# A nanobody against a folate pathway kinase, swap by swap

The surface this nanobody covers is built from a helix, the loop that follows it and a neighbouring strand, with other helices at its edges. It belongs to 2-amino-4-hydroxy-6-hydroxymethyldihydropteridine diphosphokinase, a folate biosynthesis enzyme from Eubacteriales.

Target: MRAYLGLGSNLGDRAYYLEEAISALMSPTIKIVNTSRIYETEPWGVMDQPLYWNQVIEVETTLEPVDLLHACQEIELRLGRERKLHWGPRTIDIDLLLYDNRVSESEELTLPHPYLEDRAFVLAPLREISPKLVLPSGRSITDVSGEGKVHPLI

Starting nanobody: QVQLVESGGGLVQAGGSLRLSCTASGYTSRIGLMAWYRQAPGKERELVAAIKLLGVTEYADSVKGRFTISRDNTKNTVSLQMDSLKPEDTAVYYCNAMFLDRETRRVEEFWGQGTQVTVSS

The two are predicted to dock like this:
């Protein structure tokens, strides 16, 4: 099954946390197929935070969606996710964005990820690695810009 | 260039023990997954054990409770302690590693050349 994970960090060595998360995801059941460049965005609300670095990866997995979510949550926990303020700094977030064409509204897991089509920091890197992607809404990824300013890092 | 070097194979009597070791060299980023696979004559290569970067392990059902995988991230060495060996454990054992190449952003997979384990009755 094909899935897309969104990675985000704005605390500490952001490149380190993004790379550690990708490396920690590697397993016999999760194959990393593609990784986007890192995109920089301004955080919303709290003005004295470092800028967010966001990345999207494409994986092939034999895990069911909930098991994949739990694998992501385990990595967030071990890499020291910390939440001090609404919109506060984070060492690493790993979000399950898409899992094939599945739609889920369970309490534990919402697929597609809520507000996926509203967020440029997810859409830009997703478009980079999968420019022909059709979202579960039926829209092409090229037709959805989302909100926020983002730019790739070199 | 990444190289995986295996050691520790050999001939052992049933009920005995062996410890396999594999050291990775020539990489520029942290190795995400290290694993041992085995292949007996006429059979397909199968996973024996895997250990993820953060220490989570997986084992084939046939080796659970007898084999223990561990890794040393400072030396990039993976080991497989094999206890209570059975003749059906006879195979060529292969070290496997996956890592993210920082410059290309591609995941690379590498295999060792294999080390023979033979368990006699």
């Amino acid at each position: 099954m094909r899935a897309y994970l969104g990675l985000g960090s704005n605390l500490g060595d952001r490149a380190y946390y993004l790379e550690e998360a990708i490396s920690a995801l590697m397993s016999p059941t999760i194959k990393i197929v593609n990784t986007s460049r890192i995109y920089e965005t301004e955080p919303w609300g709290v003005m004295d935070q470092p800028l967010y670095w966001n990345q999207v990866i494409e994986v092939e997995t034999t895990l069911e969606p909930v098991d994949l979510l739990h694998a992501c949550q385990e990595i967030e926990l071990r890499l020291g996710r910390e939440r001090k303020l609404h919109w506060g700094p984070r060492t690493i977030d790993i979000d399950l964005l898409l899992y094939d064409n599945r739609v889920s509204e369970s309490e534990e897991l919402t697929l597609p990820h809520p507000y996926l089509e509203d967020r440029a920091f997810v859409l830009a890197p997703l478009r980079e690695i999968s420019p022909k992607l059709v979202l579960p809404s039926g829209r092409s990824i090229t037709d959805v810009s989302g909100e926020g300013k983002v730019h790739p890092l070199i | 260039q990444v190289q995986l070097v295996e050691s520790g194979g050999g001939l052992v009597q049933a009920g005995g023990s062996l410890r396999l070791s594999c050291t990775a060299s020539g990489y520029t980023s942290r190795i995400g997954l290290m694993a041992w696979y085995r292949q007996a004559p006429g059979k397909e290569r199968e996973l024996v054990a895997a250990i993820k970067l953060l220490g989570v392990t997986e084992y084939a059902d046939s080796v659970k409770g007898r084999f223990t995988i561990s890794r040393d991230n400072t030396k990039n060495t993976v080991s497989l302690q094999m206890d209570s060996l059975k003749p059906e454990d006879t195979a060529v054992y292969y070290c496997n590693a996956m890592f993210l190449d920082r410059e290309t952003r591609r995941v690379e997979e590498f295999w060792g050349q294999g080390t023979q384990v033979t368990v006699s009755s």

Every structure and change in binding here is computed, and none is measured. Residues are numbered sequentially along each chain. Each mutant is built on, and compared with, the best design so far: the incumbent.

## Mutant 1

With p.Arg102Gly + p.Val107Glu, both in CDR3, predicted affinity holds level. Glycine gives up the salt bridge to target Glu19. Glu107 keeps valine's contacts with target Met26 and Ile32, reaches Lys31 and hydrogen-bonds to the Ile32 backbone. Gains may offset losses, and the starting design stays.

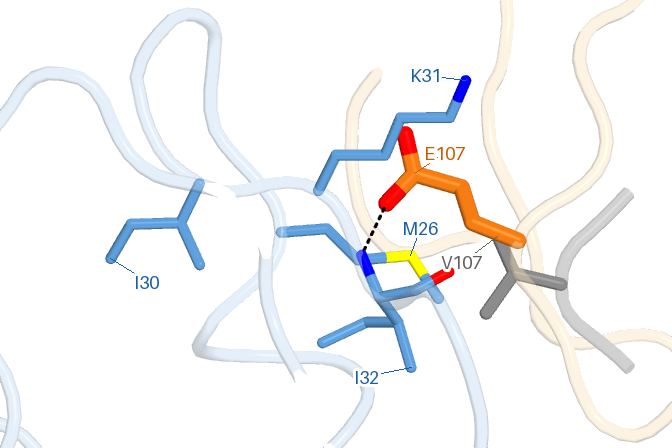
Close-up of p.Val107Glu (old side chain gray, new orange) with target Met26, Lys31 and Ile32 (blue). Dashes in these pictures mark polar contacts in a single prediction; some don't hold up in repeat predictions, and the text doesn't count them.

## Mutant 2

The CDR2 swap p.Glu58Leu leaves predicted affinity about the same. Leucine rests on target Pro28 as glutamate does, while binder Leu53 picks up target Glu20. A greasier partner for the proline ring apparently adds little, and the swap is dropped.

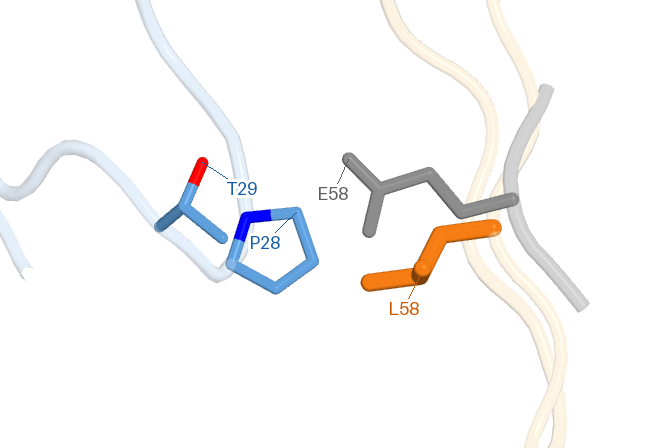
p.Glu58Leu beside target Pro28 and Thr29.

## Mutant 3

With p.Arg30Tyr in CDR1, predicted affinity falls sharply. Arginine forms a salt bridge with Glu20 on the target helix, which neutral tyrosine cannot do. The mutant has no reliable placement on the target, suggesting that this charge pair helps anchor the nanobody.

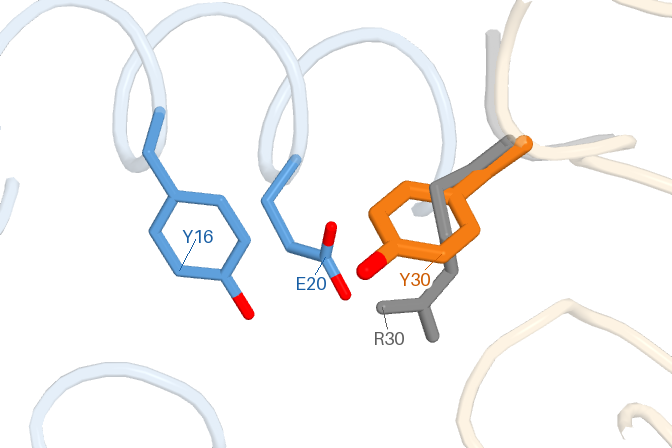
p.Arg30Tyr with target Tyr16 and Glu20.

## Mutant 4

Combining p.Gly32Tyr + p.Arg105Tyr brings a large fall in predicted affinity, and the docking becomes uncertain. In the incumbent, CDR1's Gly32 grazes target Ser23 and Met26. CDR3's Arg105 hydrogen-bonds to target Thr35 and Ser36, lies against Arg37 and pairs with Glu128. Crowding at the first site or lost charge at the second could be responsible.

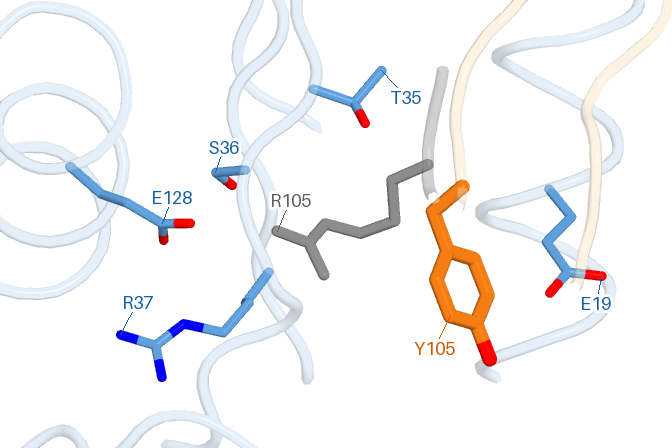
p.Arg105Tyr laid onto the earlier pose, with target Thr35, Ser36, Arg37 and Glu128.

## Mutant 5

For p.Leu53Gln + p.Arg102Met, predicted affinity falls steeply, with no dependable binding mode. CDR2's Leu53 normally sits on target Ser23, and Arg102 pairs with target Glu19. Mutant 1 tolerates losing that arginine, so suspicion leans toward the polar glutamine, though neither swap is tested alone.

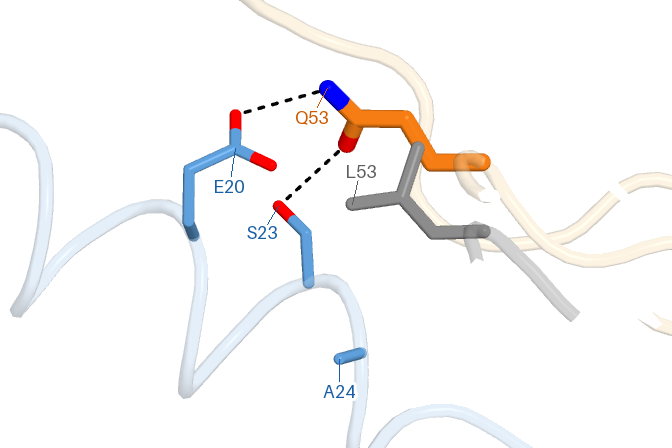
p.Leu53Gln with target Glu20, Ser23 and Ala24.

## Mutant 6

Introducing p.Leu33Pro into CDR1 makes predicted affinity plunge. Leucine lies across target Met26, Ser27 and Pro28, whereas the mutant has no convincing fit. Proline has less reach and constrains the backbone, either of which could spoil this contact.

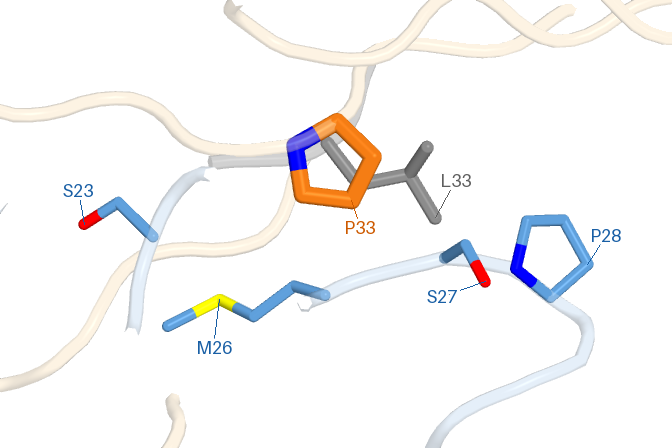
p.Leu33Pro facing target Met26, Ser27 and Pro28.

## Mutant 7

With p.Glu58His, predicted affinity rises, and this mutant becomes the incumbent. Histidine still contacts target Pro28. Binder Leu53 gains target Glu20, but it does so in mutant 2 without benefit, so the contacts leave the rise unexplained. A flat ring may suit proline better than glutamate or leucine does.

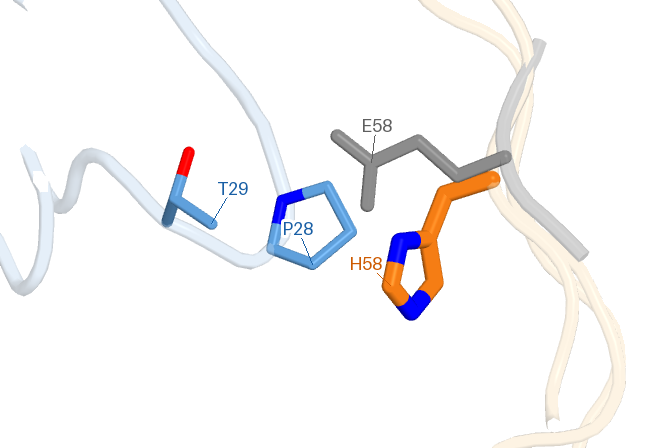
p.Glu58His beside target Pro28 and Thr29.

## Mutant 8

After p.Phe99Leu in CDR3, predicted affinity is essentially unchanged. Both side chains only brush target Met26, so the aromatic ring seems to offer the interface little. The incumbent keeps phenylalanine.

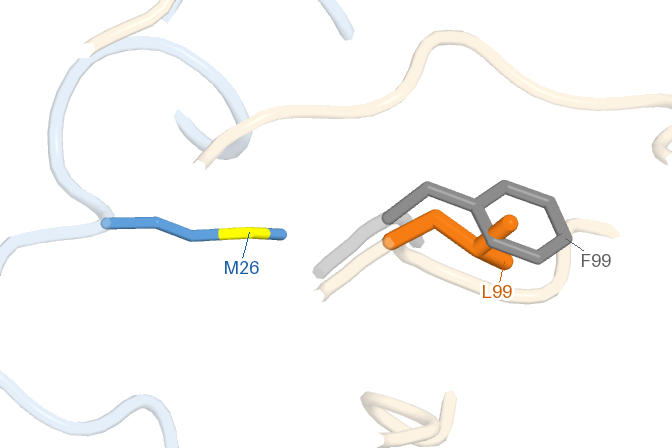
p.Phe99Leu near target Met26.

## Mutant 9

The swap p.Leu54Gln in CDR2 causes a steep fall in predicted affinity and leaves the pose unresolved. The incumbent's leucine nestles against target Ala24, Ile75 and Arg78, with a backbone hydrogen bond to Arg78. Glutamine could keep that bond, so the likelier problem is a polar amide in a largely nonpolar niche.

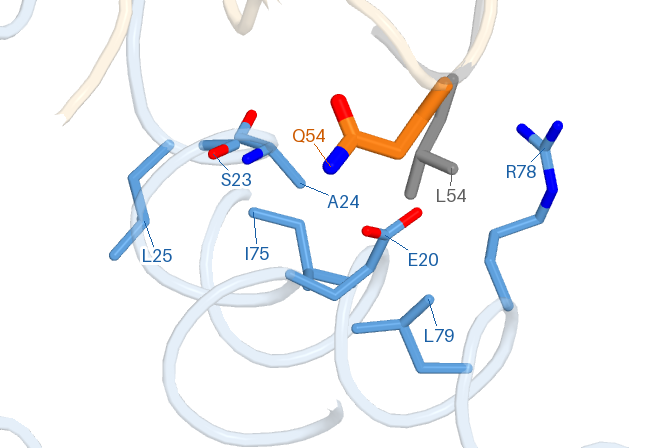
p.Leu54Gln laid onto the earlier pose, with target Ala24, Ile75 and Arg78.

## Mutant 10

With p.Arg30Tyr + p.Leu53Tyr, predicted affinity falls far below the incumbent's, and no trustworthy complex emerges. The swaps remove the salt bridge to target Glu20 and replace a leucine that now lies along target Glu20, Ser23 and Ala24. The arginine swap is already very costly alone, so this says little about Tyr53.

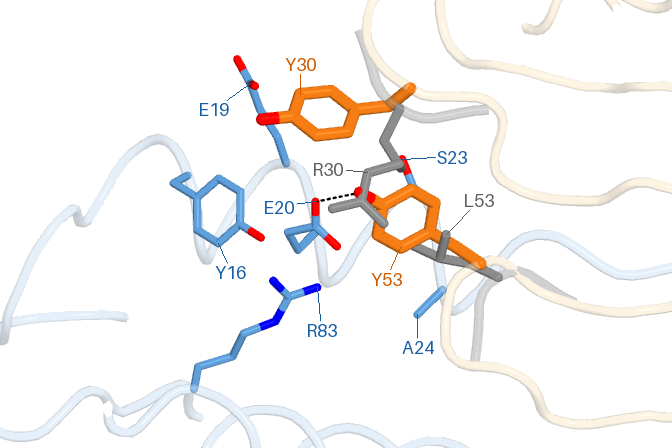
p.Arg30Tyr + p.Leu53Tyr with target Tyr16, Glu20, Ser23 and Ala24.

## Mutant 11

Pairing p.Leu53Phe + p.Arg102Ala sends predicted affinity sharply down, without a well-defined pose. Alanine cannot pair with target Glu19, and phenylalanine may be too bulky for leucine's place on the helix. As in mutant 5, the individual effects cannot be separated.

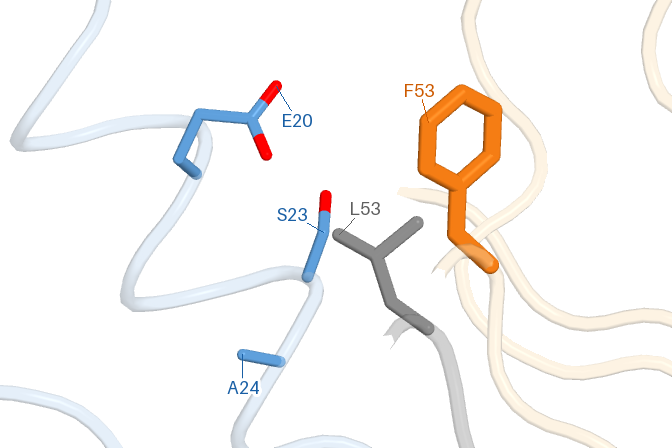
p.Leu53Phe against target Glu20, Ser23 and Ala24.

## Mutant 12

With p.Leu100Gly in CDR3, the fall in predicted affinity is large and the nanobody's position is uncertain. Leucine covers target Ile22. Glycine has no side chain to cover that hydrophobic spot and may also loosen the loop.

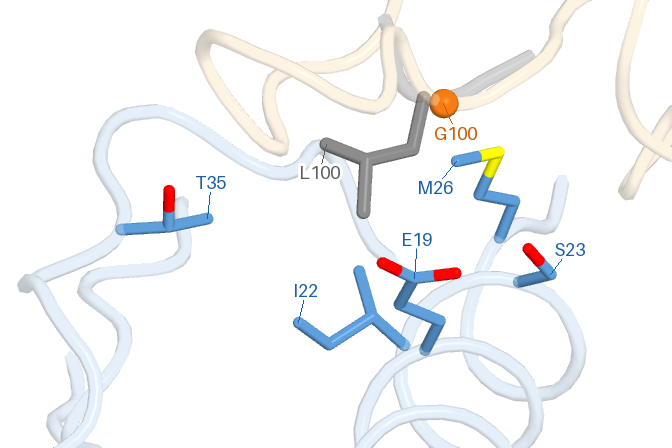
p.Leu100Gly laid onto the earlier pose, with target Ile22, Met26 and Thr35.

## Mutant 13

Reversing a CDR2 charge with p.Lys52Asp barely moves predicted affinity. Lysine leans on target Ser27, while the shorter aspartate just skims Met26, and binder Leu53 loses target Glu20. Positive charge seems unnecessary here, but the swap earns no place in the incumbent.

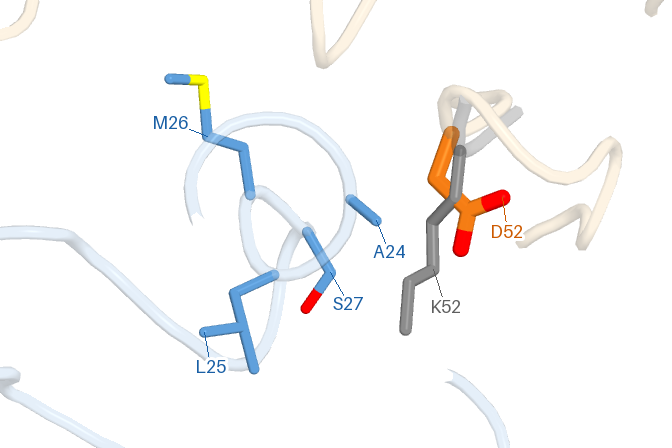
p.Lys52Asp near target Met26 and Ser27.

## Mutant 14

With p.Met98Leu + p.Leu100Tyr in CDR3, predicted affinity rises, and both swaps carry forward. Tyr100 keeps the contact with target Ile22 and extends to Thr35, adding packing and a hydrogen bond. Leu98, like methionine, hardly meets target Met26, and binder Arg102 stops packing against target Glu19. Tyrosine is the plausible contributor, although no mutant isolates it.

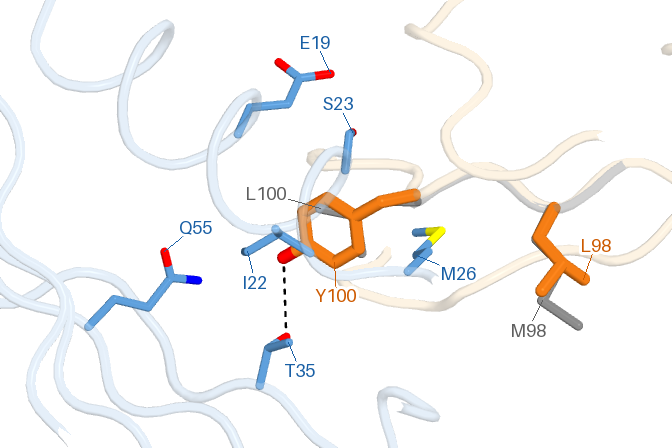
p.Met98Leu + p.Leu100Tyr with target Ile22, Met26 and Thr35.

## Mutant 15

Substituting p.Leu33Met makes predicted affinity fall. Methionine touches the same target residues, Met26, Ser27 and Pro28, so the contacts do not explain the loss. Branched leucine, which stays, may fit this loop more snugly than either flexible methionine or proline.

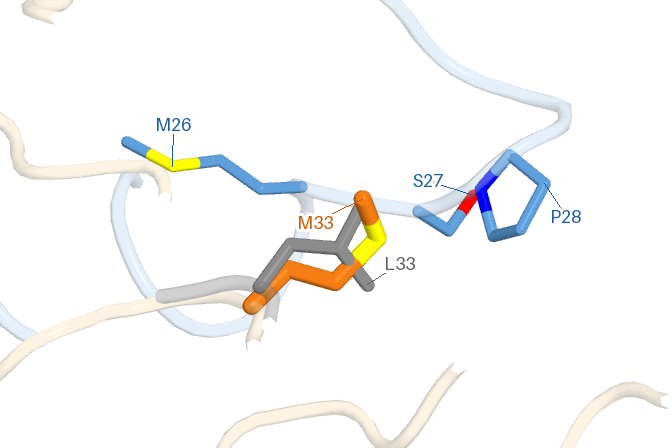
p.Leu33Met facing target Met26, Ser27 and Pro28.

## Mutant 16

With p.Lys52Gln, predicted affinity rises and the swap is kept. Glutamine preserves the contact with target Ser27 and adds a hydrogen bond to the backbone of target Ala24. Its amide probably supplies the gain, since neither lysine nor aspartate makes that bond.

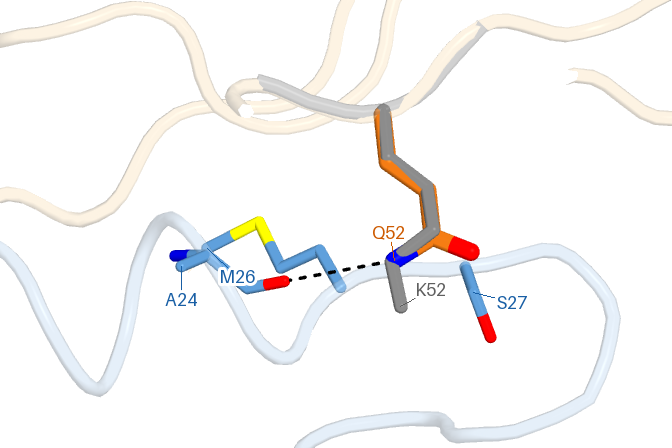
p.Lys52Gln with target Ala24, Met26 and Ser27.

## The resulting design

The best design overall is mutant 16, carrying p.Lys52Gln + p.Glu58His + p.Met98Leu + p.Leu100Tyr. Its interface is confidently modelled, and its predicted affinity is far above that of the starting nanobody.

Final nanobody: QVQLVESGGGLVQAGGSLRLSCTASGYTSRIGLMAWYRQAPGKERELVAAIQLLGVTHYADSVKGRFTISRDNTKNTVSLQMDSLKPEDTAVYYCNALFYDRETRRVEEFWGQGTQVTVSS

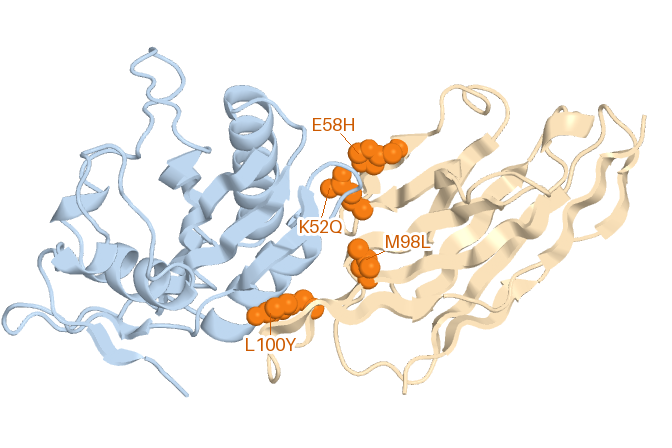
The final complex, with the target pale blue, the nanobody pale orange and the changed side chains as orange spheres.

## What this target wants

The predictions favor a nonpolar centre with well-placed polar partners around it. On the target's Met26–Pro28 loop, they favor binder Leu33 and His58, with Leu47 and Ala50 also resting on Pro28. Along the target helix, they favor Leu54 between target Ala24 and Ile75, and a substantial side chain at binder position 100 over target Ile22. Tyrosine there also reaches target Thr35.

The favored polar contacts are binder Arg30 with target Glu20, and binder Gln52 with the target's Ala24 backbone. Binder Leu53 and Arg105 look worth preserving, though they are only ever changed alongside other residues. Binder positions 99, 102 and 107 appear more forgiving, and Arg102 ends up against target Ala15, without its original salt bridge.

The clearest things to avoid in the binder, by these predictions, are tyrosine at 30, proline or methionine at 33, glutamine at 54 and glycine at 100.